Antibody variants against ribosomal silencing factor RsfS

The target is RsfS from Chloroflexota: MLEHINNTTNNSASDAARLTLDVASEKNATDIILMDMRSVCSFTDYFVVATAESRRQMQALVDDIDDTLRKLGTKPNHIEGTTEGGWILLDYVDFIVHVFSPEERDNYQIERYWRNAPVIFKIQ

The starting antibody Fv, numbered sequentially along each chain: VH: QVQLQQPGAELVKPGTSMKLSCKASGYTSTYALMHWVKQRPGQGLEWIGMISPEYGYTKYNENFKSKATLTVDKSSSTAYMQFSSLTSEDSAVYYCVRTSRVGSSGGGYKSYWGQGTTLTVSS VL: DIVLTQSPASLAVSLGQRATISCRASESVSFFGITVLHWYQQKPGQPPKLLIFRVSNLQSGIPVRFSGSGSRTDFTLTINPVEADDVATYYCHQFNGDSGTFGSGTKLEIK

This is the structural model for those sequences.
Amino acid sequence: MLEHINNTTNNSASDAARLTLDVASEKNATDIILMDMRSVCSFTDYFVVATAESRRQMQALVDDIDDTLRKLGTKPNHIEGTTEGGWILLDYVDFIVHVFSPEERDNYQIERYWRNAPVIFKIQ
Amino acid sequence: QVQLQQPGAELVKPGTSMKLSCKASGYTSTYALMHWVKQRPGQGLEWIGMISPEYGYTKYNENFKSKATLTVDKSSSTAYMQFSSLTSEDSAVYYCVRTSRVGSSGGGYKSYWGQGTTLTVSS
Amino acid sequence: DIVLTQSPASLAVSLGQRATISCRASESVSFFGITVLHWYQQKPGQPPKLLIFRVSNLQSGIPVRFSGSGSRTDFTLTINPVEADDVATYYCHQFNGDSGTFGSGTKLEIK
Repeated sequence: MLEHINNTTNNSASDAARLTLDVASEKNATDIILMDMRSVCSFTDYFVVATAESRRQMQALVDDIDDTLRKLGTKPNHIEGTTEGGWILLDYVDFIVHVFSPEERDNYQIERYWRNAPVIFKIQ
Repeated sequence: QVQLQQPGAELVKPGTSMKLSCKASGYTSTYALMHWVKQRPGQGLEWIGMISPEYGYTKYNENFKSKATLTVDKSSSTAYMQFSSLTSEDSAVYYCVRTSRVGSSGGGYKSYWGQGTTLTVSS
Repeated sequence: DIVLTQSPASLAVSLGQRATISCRASESVSFFGITVLHWYQQKPGQPPKLLIFRVSNLQSGIPVRFSGSGSRTDFTLTINPVEADDVATYYCHQFNGDSGTFGSGTKLEIK
């Protein structure tokens, strides 16, 4: 029985990921979810996934997330993708932010691929 | 400190089925994954599969789907790998491996290995 | 299935020199933009020990003379300078949440 859980942190990654959801909601992103990846993979703790309806909205959202988290001392390990490609990723190591266009959100099916990962929060 | 206890050796005859055990102690996490790895004498490492101890779902290397079944007994903190119909090609050291994320601002990752069970399949 | 091929299979390096070990994947090990390539060290009679996770992130307690680099399909473990304690076999490894693979292994010896 694995009942005695040693959670080594009430961690800043969870707080930063939740803040990212708030930033995405403030910027009118849609289909915003927080996924708990800890039980399905070894490379990160959380996915934050959001849909931006236009390239300009996508860039503004990415810029706001980056700016907001940097002010709190959280810097990305790297940022990948382009607004023209319809997918931008911000890799904070302990959590990953995915910003999709509607078309690429439907194409990648990230929730379906990771269907065993619990969804902690949804914001429509 | 996570510790994984495996029997040191098992000697069995071809055609039998058996179950290898891996008992976790120290501390445990609902978010850990348990993997099994095969290593024949003088050879490399082969990933067999993994099980989520908390949720019970499994993933297998295609080459081992018909050979091995992974289960967990949560009440005893013990993971099992059951073999179907053993052959001499199954003689190897078998490791259980526990992986988990360690939540921190620096991004932690832990990989804990058992000492391995040397399985000998001989007539 | 992703195949990880290491080169060389065996490497002899003088103490104090640089060792370079290559790992090549049969297809990208980048999954949703994240590269899930790790490095392990295994000494005879012991289980493997994690050195580096996600390409270049050094595990706690591992000396800074170990480093990793690479992207997509081509990855490198560098040991500089090589010390006697580094005699071991080195494996690259990937696990993407669905399947896992170990590389073919590289045995490091001191010449």

All structures and binding effects here come from computation rather than measurement.

Heavy G103 only grazes target D45. What does G103P do? The substitution is predicted to be neutral, so the starting antibody remains the working design. Proline makes no lasting contact, and the glycine apparently had little to lose.

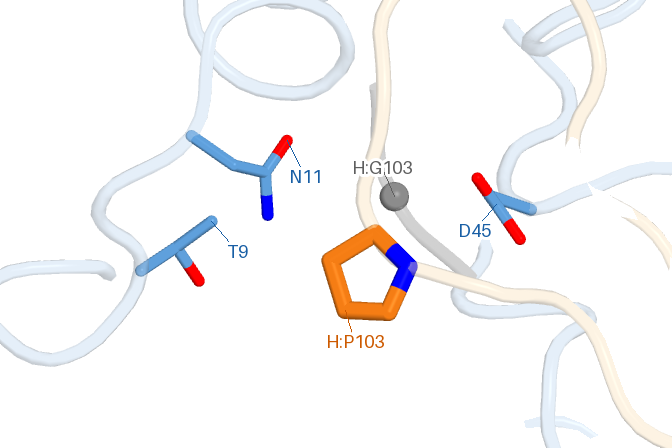
Heavy G103P near target T9, N11 and D45, with the old side chain gray, the new one orange and target residues blue. The close-ups each come from a single predicted structure, whose polar contacts are dashed; the text counts only contacts that most of the models share.

Light N57, in CDR-L2, has no steady contact with the target. How does N57Y fare? The predicted effect is positive, and this becomes the working design. Tyrosine hydrogen-bonds to target N77 and rests against V93, while light F53 gains contact with target S42 and F43. The longer reach probably outweighs a lost backbone hydrogen bond from heavy G107 to target D94.

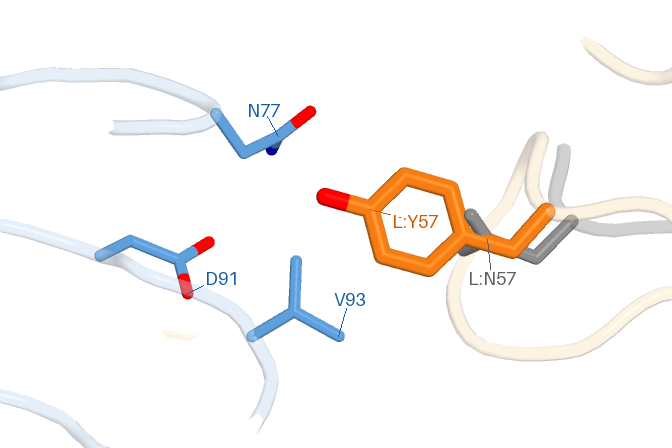
Light N57Y with target N77, D91 and V93.

Heavy Y31 lies against target R38, and heavy Y57 touches target V40 and N116 while hydrogen-bonding to the S39 and V40 backbone. Heavy R101 forms salt bridges with target D45 and D94, and light G97 skims target V40, C41 and W114. What follows from heavy Y31R/Y57F/R101F with light G97D? The variant ranks lower and is dropped. Heavy F57 loses the hydrogen bonds, heavy F101 trades salt bridges for packing, and light D97 meets target Y113. Heavy R31 puts a positive charge beside target R38, a plausible cost, though no single substitution can be blamed.

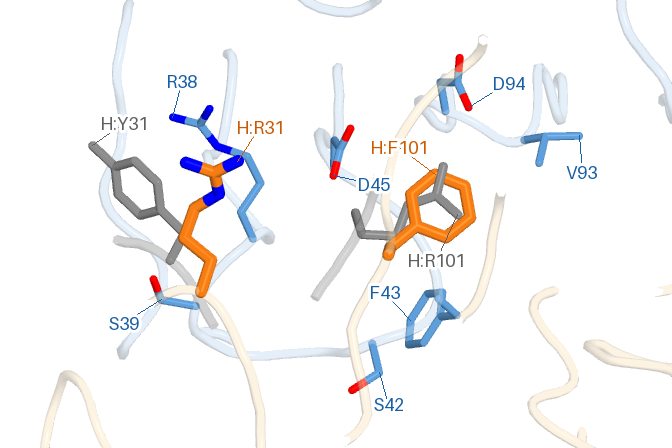
Heavy R101F and Y31R with target R38, S42, F43, D45, V93 and D94.

Light F31 touches target Y113 and W114, while light S99 has no steady partner. What if light F31A/S99K accompanies the same heavy Y57F/R101F? This combination is predicted to be beneficial, and all four substitutions are kept. Heavy F101 covers target S42 through D45 plus V93 and D94, and heavy F57 retains target V40 and N116. Light A31 fits against target F43 and W114, while light K99 stays unengaged. New hydrogen bonds join heavy S104 to target D94 and light N96 to target Y113. These may offset the lost salt bridges, but the credit belongs to the group.

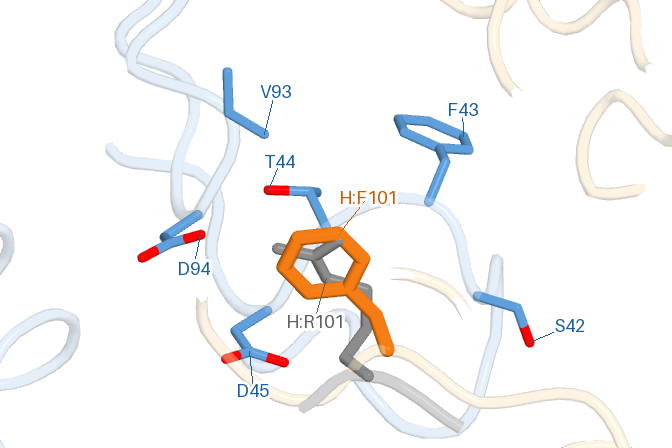
Heavy R101F with target S42, F43, T44, D45, V93 and D94.

Heavy Y55, in CDR-H2, sits against target S39 and P118. Where does Y55L rank? It ranks higher and joins the working design. Leucine touches the same two residues, and heavy L33 loses contact with target S39. The contacts do not explain the gain, though a smaller nonpolar side chain may fit more easily.

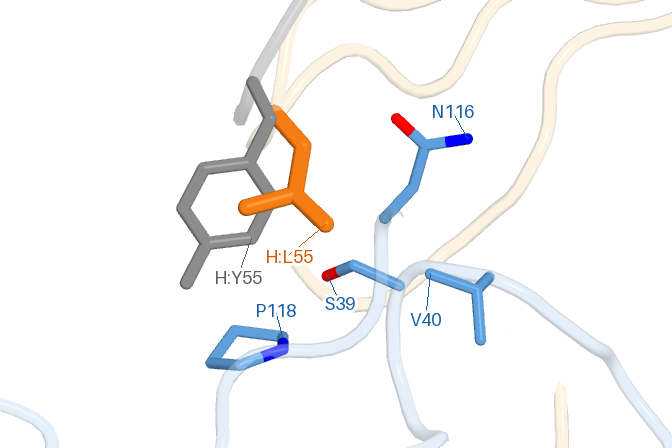
Heavy Y55L with target S39, V40, N116 and P118.

Heavy F101, in CDR-H3, spans target S42 through D45, V93 and D94. What does F101Y change? The ranking hardly moves, so phenylalanine stays. Tyrosine hydrogen-bonds to target D94 but loses V93, and the heavy G103 backbone bonds to target D45. The polar gains may just balance the lost nonpolar contact.

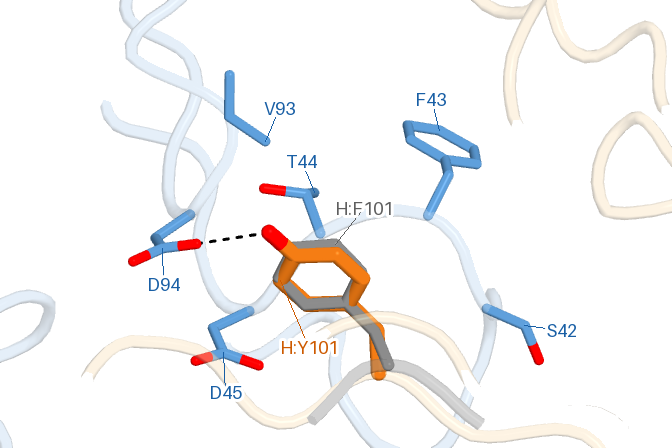
Heavy F101Y with target S42, F43, D45, V93 and D94.

How does heavy F101I fare on that same patch? Its predicted effect is negative, and it is discarded. Isoleucine still touches target S42 through D45 but misses V93 and D94. Hydrogen bonds from heavy T99 to target S42 and from heavy S104 to target D94 also go. The reach of an aromatic ring seems to matter more than hydrophobicity alone.

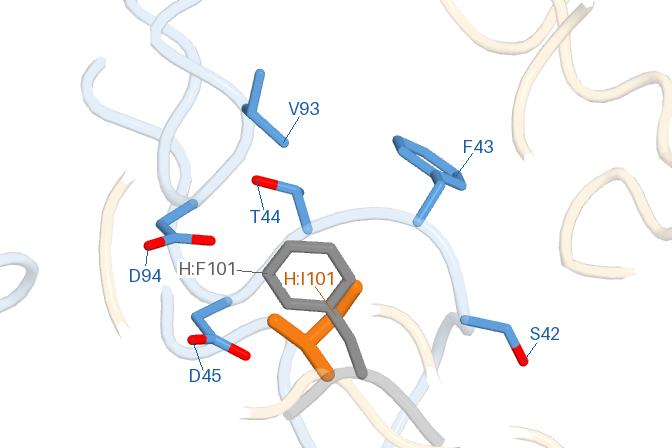
Heavy F101I with target S42, F43, D45, V93 and D94.

Heavy L33, in CDR-H1, nestles against target V40 and C41. What is the effect of L33I? The prediction is neutral, and leucine is retained. Isoleucine keeps both contacts and adds target S39, suggesting that either aliphatic shape suits this spot.

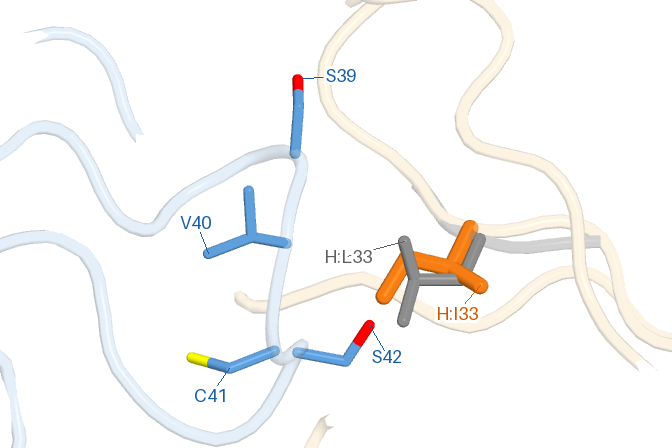
Heavy L33I with target S39, V40, C41 and S42.

Light I34 contacts target F43, L89, D91 and I96. Light G97 brushes target V40 and W114, and light D98 brushes target Y113. What happens with light I34H/G97D/D98S plus heavy L33F, at the position facing target V40 and C41? The variant is predicted to be strongly deleterious and is rejected. The complex cannot be modelled reliably, so the new contacts are unknown. A polar histidine on a largely hydrophobic patch is one suspect, but any of the four could contribute.

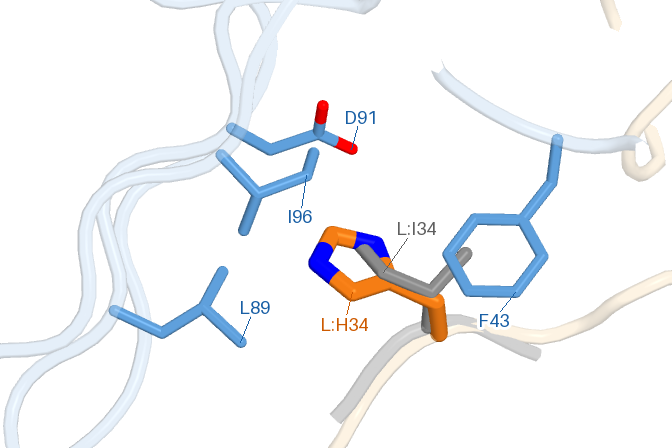
Light I34H with target F43, L89, D91 and I96.

Heavy Y31 touches target N7 and R38, heavy L55 target S39 and P118, heavy Y109 target S42, and light A31 target F43 and W114. How does heavy Y31K/L55Y/Y109M with light A31F compare? It ranks lower, leaving the working design unchanged. Heavy K31 forms a salt bridge with target D36 but sits near the like charge of R38. Heavy Y55 and M109 keep their partners, while light F31 only grazes target Y113. Undoing the favorable heavy Y55L probably contributes, though the causes are not separated.

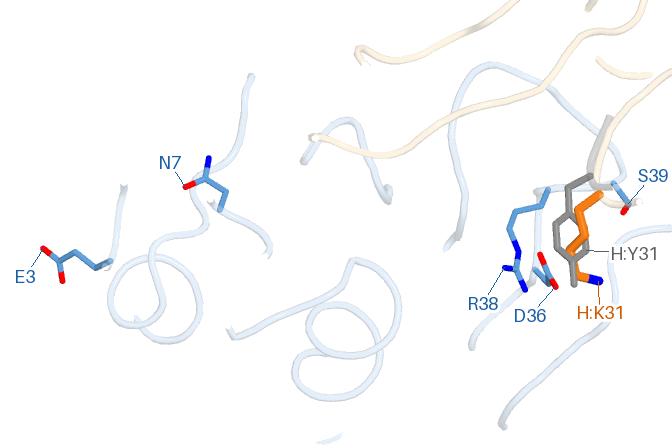
Heavy Y31K with target N7, D36, R38 and S39.

Heavy Y109 leans on target S42. What about Y109H alone? It is predicted to be neutral and is not adopted. Histidine preserves the contact and adds a hydrogen bond to the target S42 backbone, which may merely replace a bond to water.

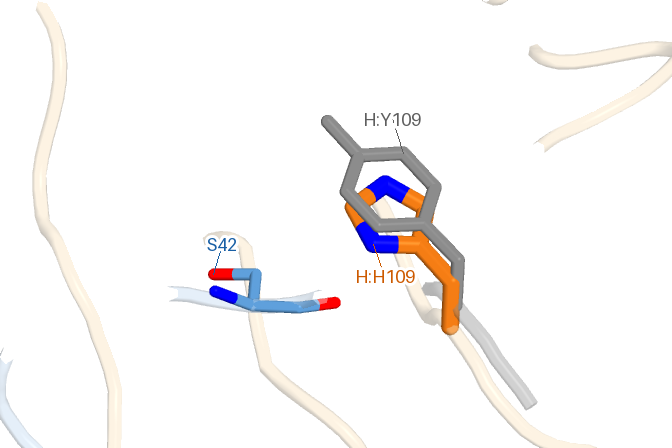
Heavy Y109H with target S42.

Light G97, in CDR-L3, lies at the edge of target V40 and W114. What does G97L bring? The predicted effect is negative, so glycine stays. Leucine reaches target Y113, but light N96 loses its backbone hydrogen bond to that residue and light A31 loses target F43. A side chain here may disturb the neighboring loops, which would also fit the lower ranking of both variants containing light G97D.

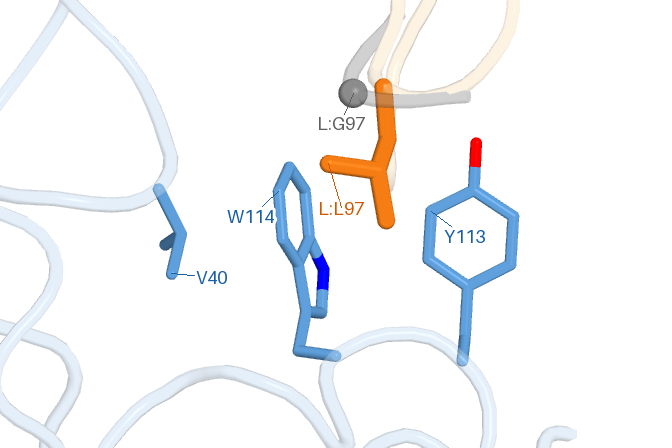
Light G97L with target V40, Y113 and W114.

Heavy S100 makes only glancing contact with target S42. How does S100Q rank? It comes out about level, and serine is kept. Glutamine engages target S42 just as little, and an added hydrogen bond from light N96 to target Y113 brings no evident benefit.

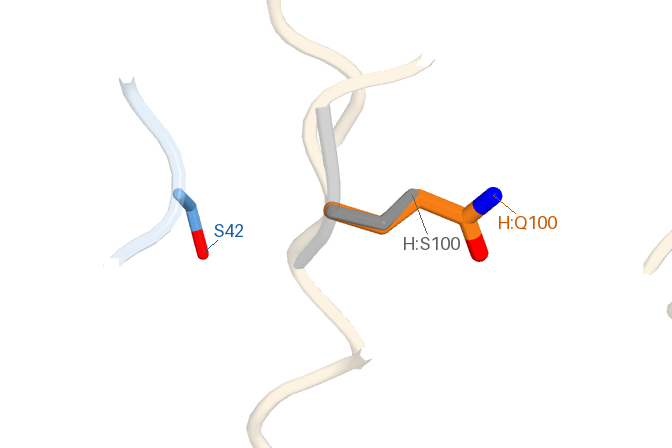
Heavy S100Q with target S42.

Heavy S29 and T30 have no steady target contacts, heavy F57 touches target V40 and N116, and light R54 forms a salt bridge with target D91. What comes of heavy S29N/T30M/F57L with light R54Y? The set is predicted to be deleterious and is left behind. Heavy N29 and M30 add almost no contact, and heavy L57 loses target V40. Light Y54 exchanges the salt bridge for contact with target F43 and hydrogen bonds to the S42 and F43 backbone. Either loss could account for the decline.

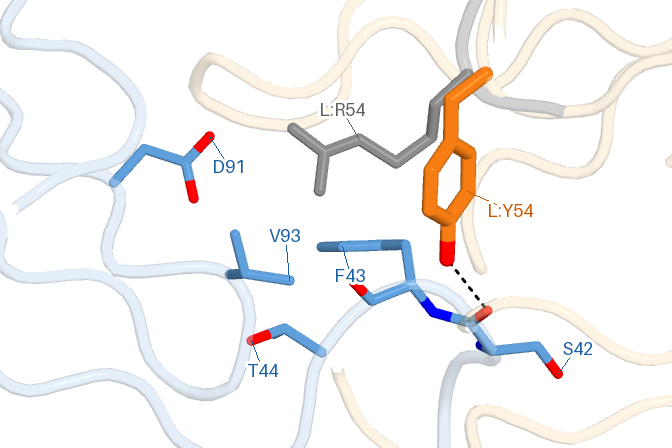
Light R54Y with target S42, F43, T44, D91 and V93.

Heavy S52 hydrogen-bonds to the target S39 backbone, and the light N96 backbone bonds to target Y113. Heavy S100 skims target S42, beside the patch that heavy F101 covers. Where does heavy S52N/S100A/F101R with light N96S land? It ranks far lower and is not kept. Heavy N52 retains its bond, but heavy A100 and light S96 have no steady contacts. Heavy R101 regains salt bridges with target D45 and D94 while losing V93, and heavy L55 leaves target S39 and P118. Restored charge pairing apparently cannot offset the combined losses.

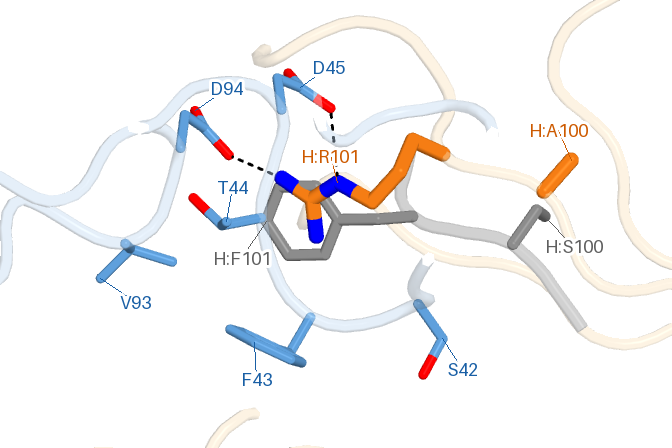
Heavy F101R and S100A with target S42, F43, D45, V93 and D94.

What does heavy L33E do where leucine meets target V40 and C41? The predicted effect is negative, and leucine remains. Glutamate hydrogen-bonds to target C41 and S42 but loses V40. Since isoleucine is tolerated, the likely cost is placing a charge, with no opposite charge to pair with, where nonpolar packing was.

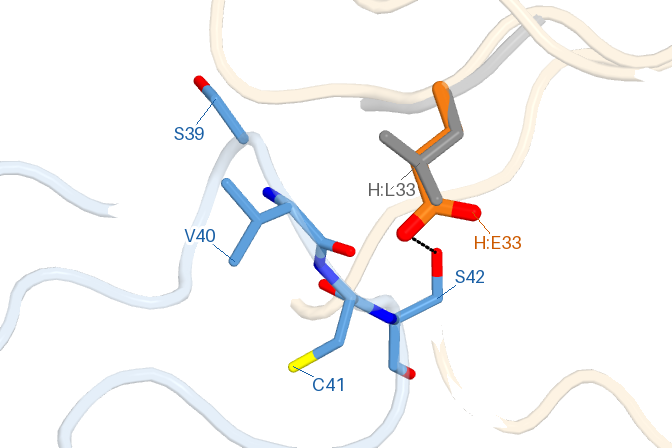
Heavy L33E with target S39, V40, C41 and S42.

The best design carries heavy Y55L/Y57F/R101F and light F31A/N57Y/S99K, and it ranks far higher than the start, with a confidently predicted interface.

Its sequence is: VH: QVQLQQPGAELVKPGTSMKLSCKASGYTSTYALMHWVKQRPGQGLEWIGMISPELGFTKYNENFKSKATLTVDKSSSTAYMQFSSLTSEDSAVYYCVRTSFVGSSGGGYKSYWGQGTTLTVSS VL: DIVLTQSPASLAVSLGQRATISCRASESVSAFGITVLHWYQQKPGQPPKLLIFRVSYLQSGIPVRFSGSGSRTDFTLTINPVEADDVATYYCHQFNGDKGTFGSGTKLEIK

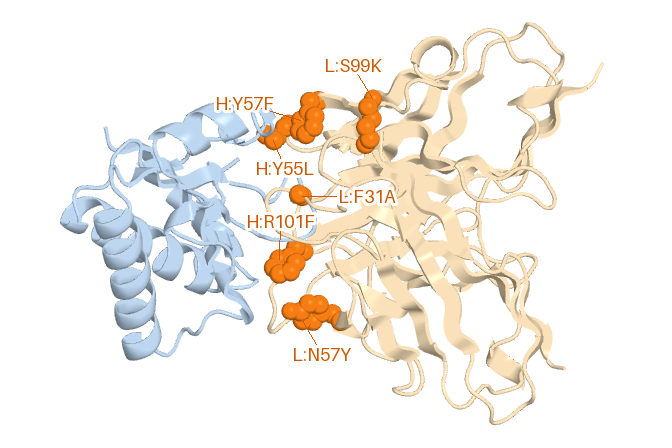
The final complex, with the target pale blue, the binder pale orange and side chains that differ from the start as orange spheres.

The predictions favor close, mostly uncharged packing along the target loop from R38 to D45. That means an aromatic ring at heavy 101 reaching target D94, leucine or isoleucine at heavy 33 against target V40 and C41, and leucine over tyrosine at heavy 55 beside target S39 and P118. Tyrosine is favored at light 57, within reach of target N77.

The best model also sets light F32 among target W87, Y108, I110, Y113 and W114, light I34 on target F43, L89 and I96, light R54 opposite target D91, and heavy F57 on target V40 and N116. None of these is tested alone, so the support for them is weaker.

The predictions disfavor isoleucine at heavy 101, glutamate at heavy 33 and bulk at light 97. A positive charge at heavy 31, next to target R38, is also suspect, though it appears only in combinations. Extra hydrogen bonds alone often bring no predicted gain, especially when packing is given up for them.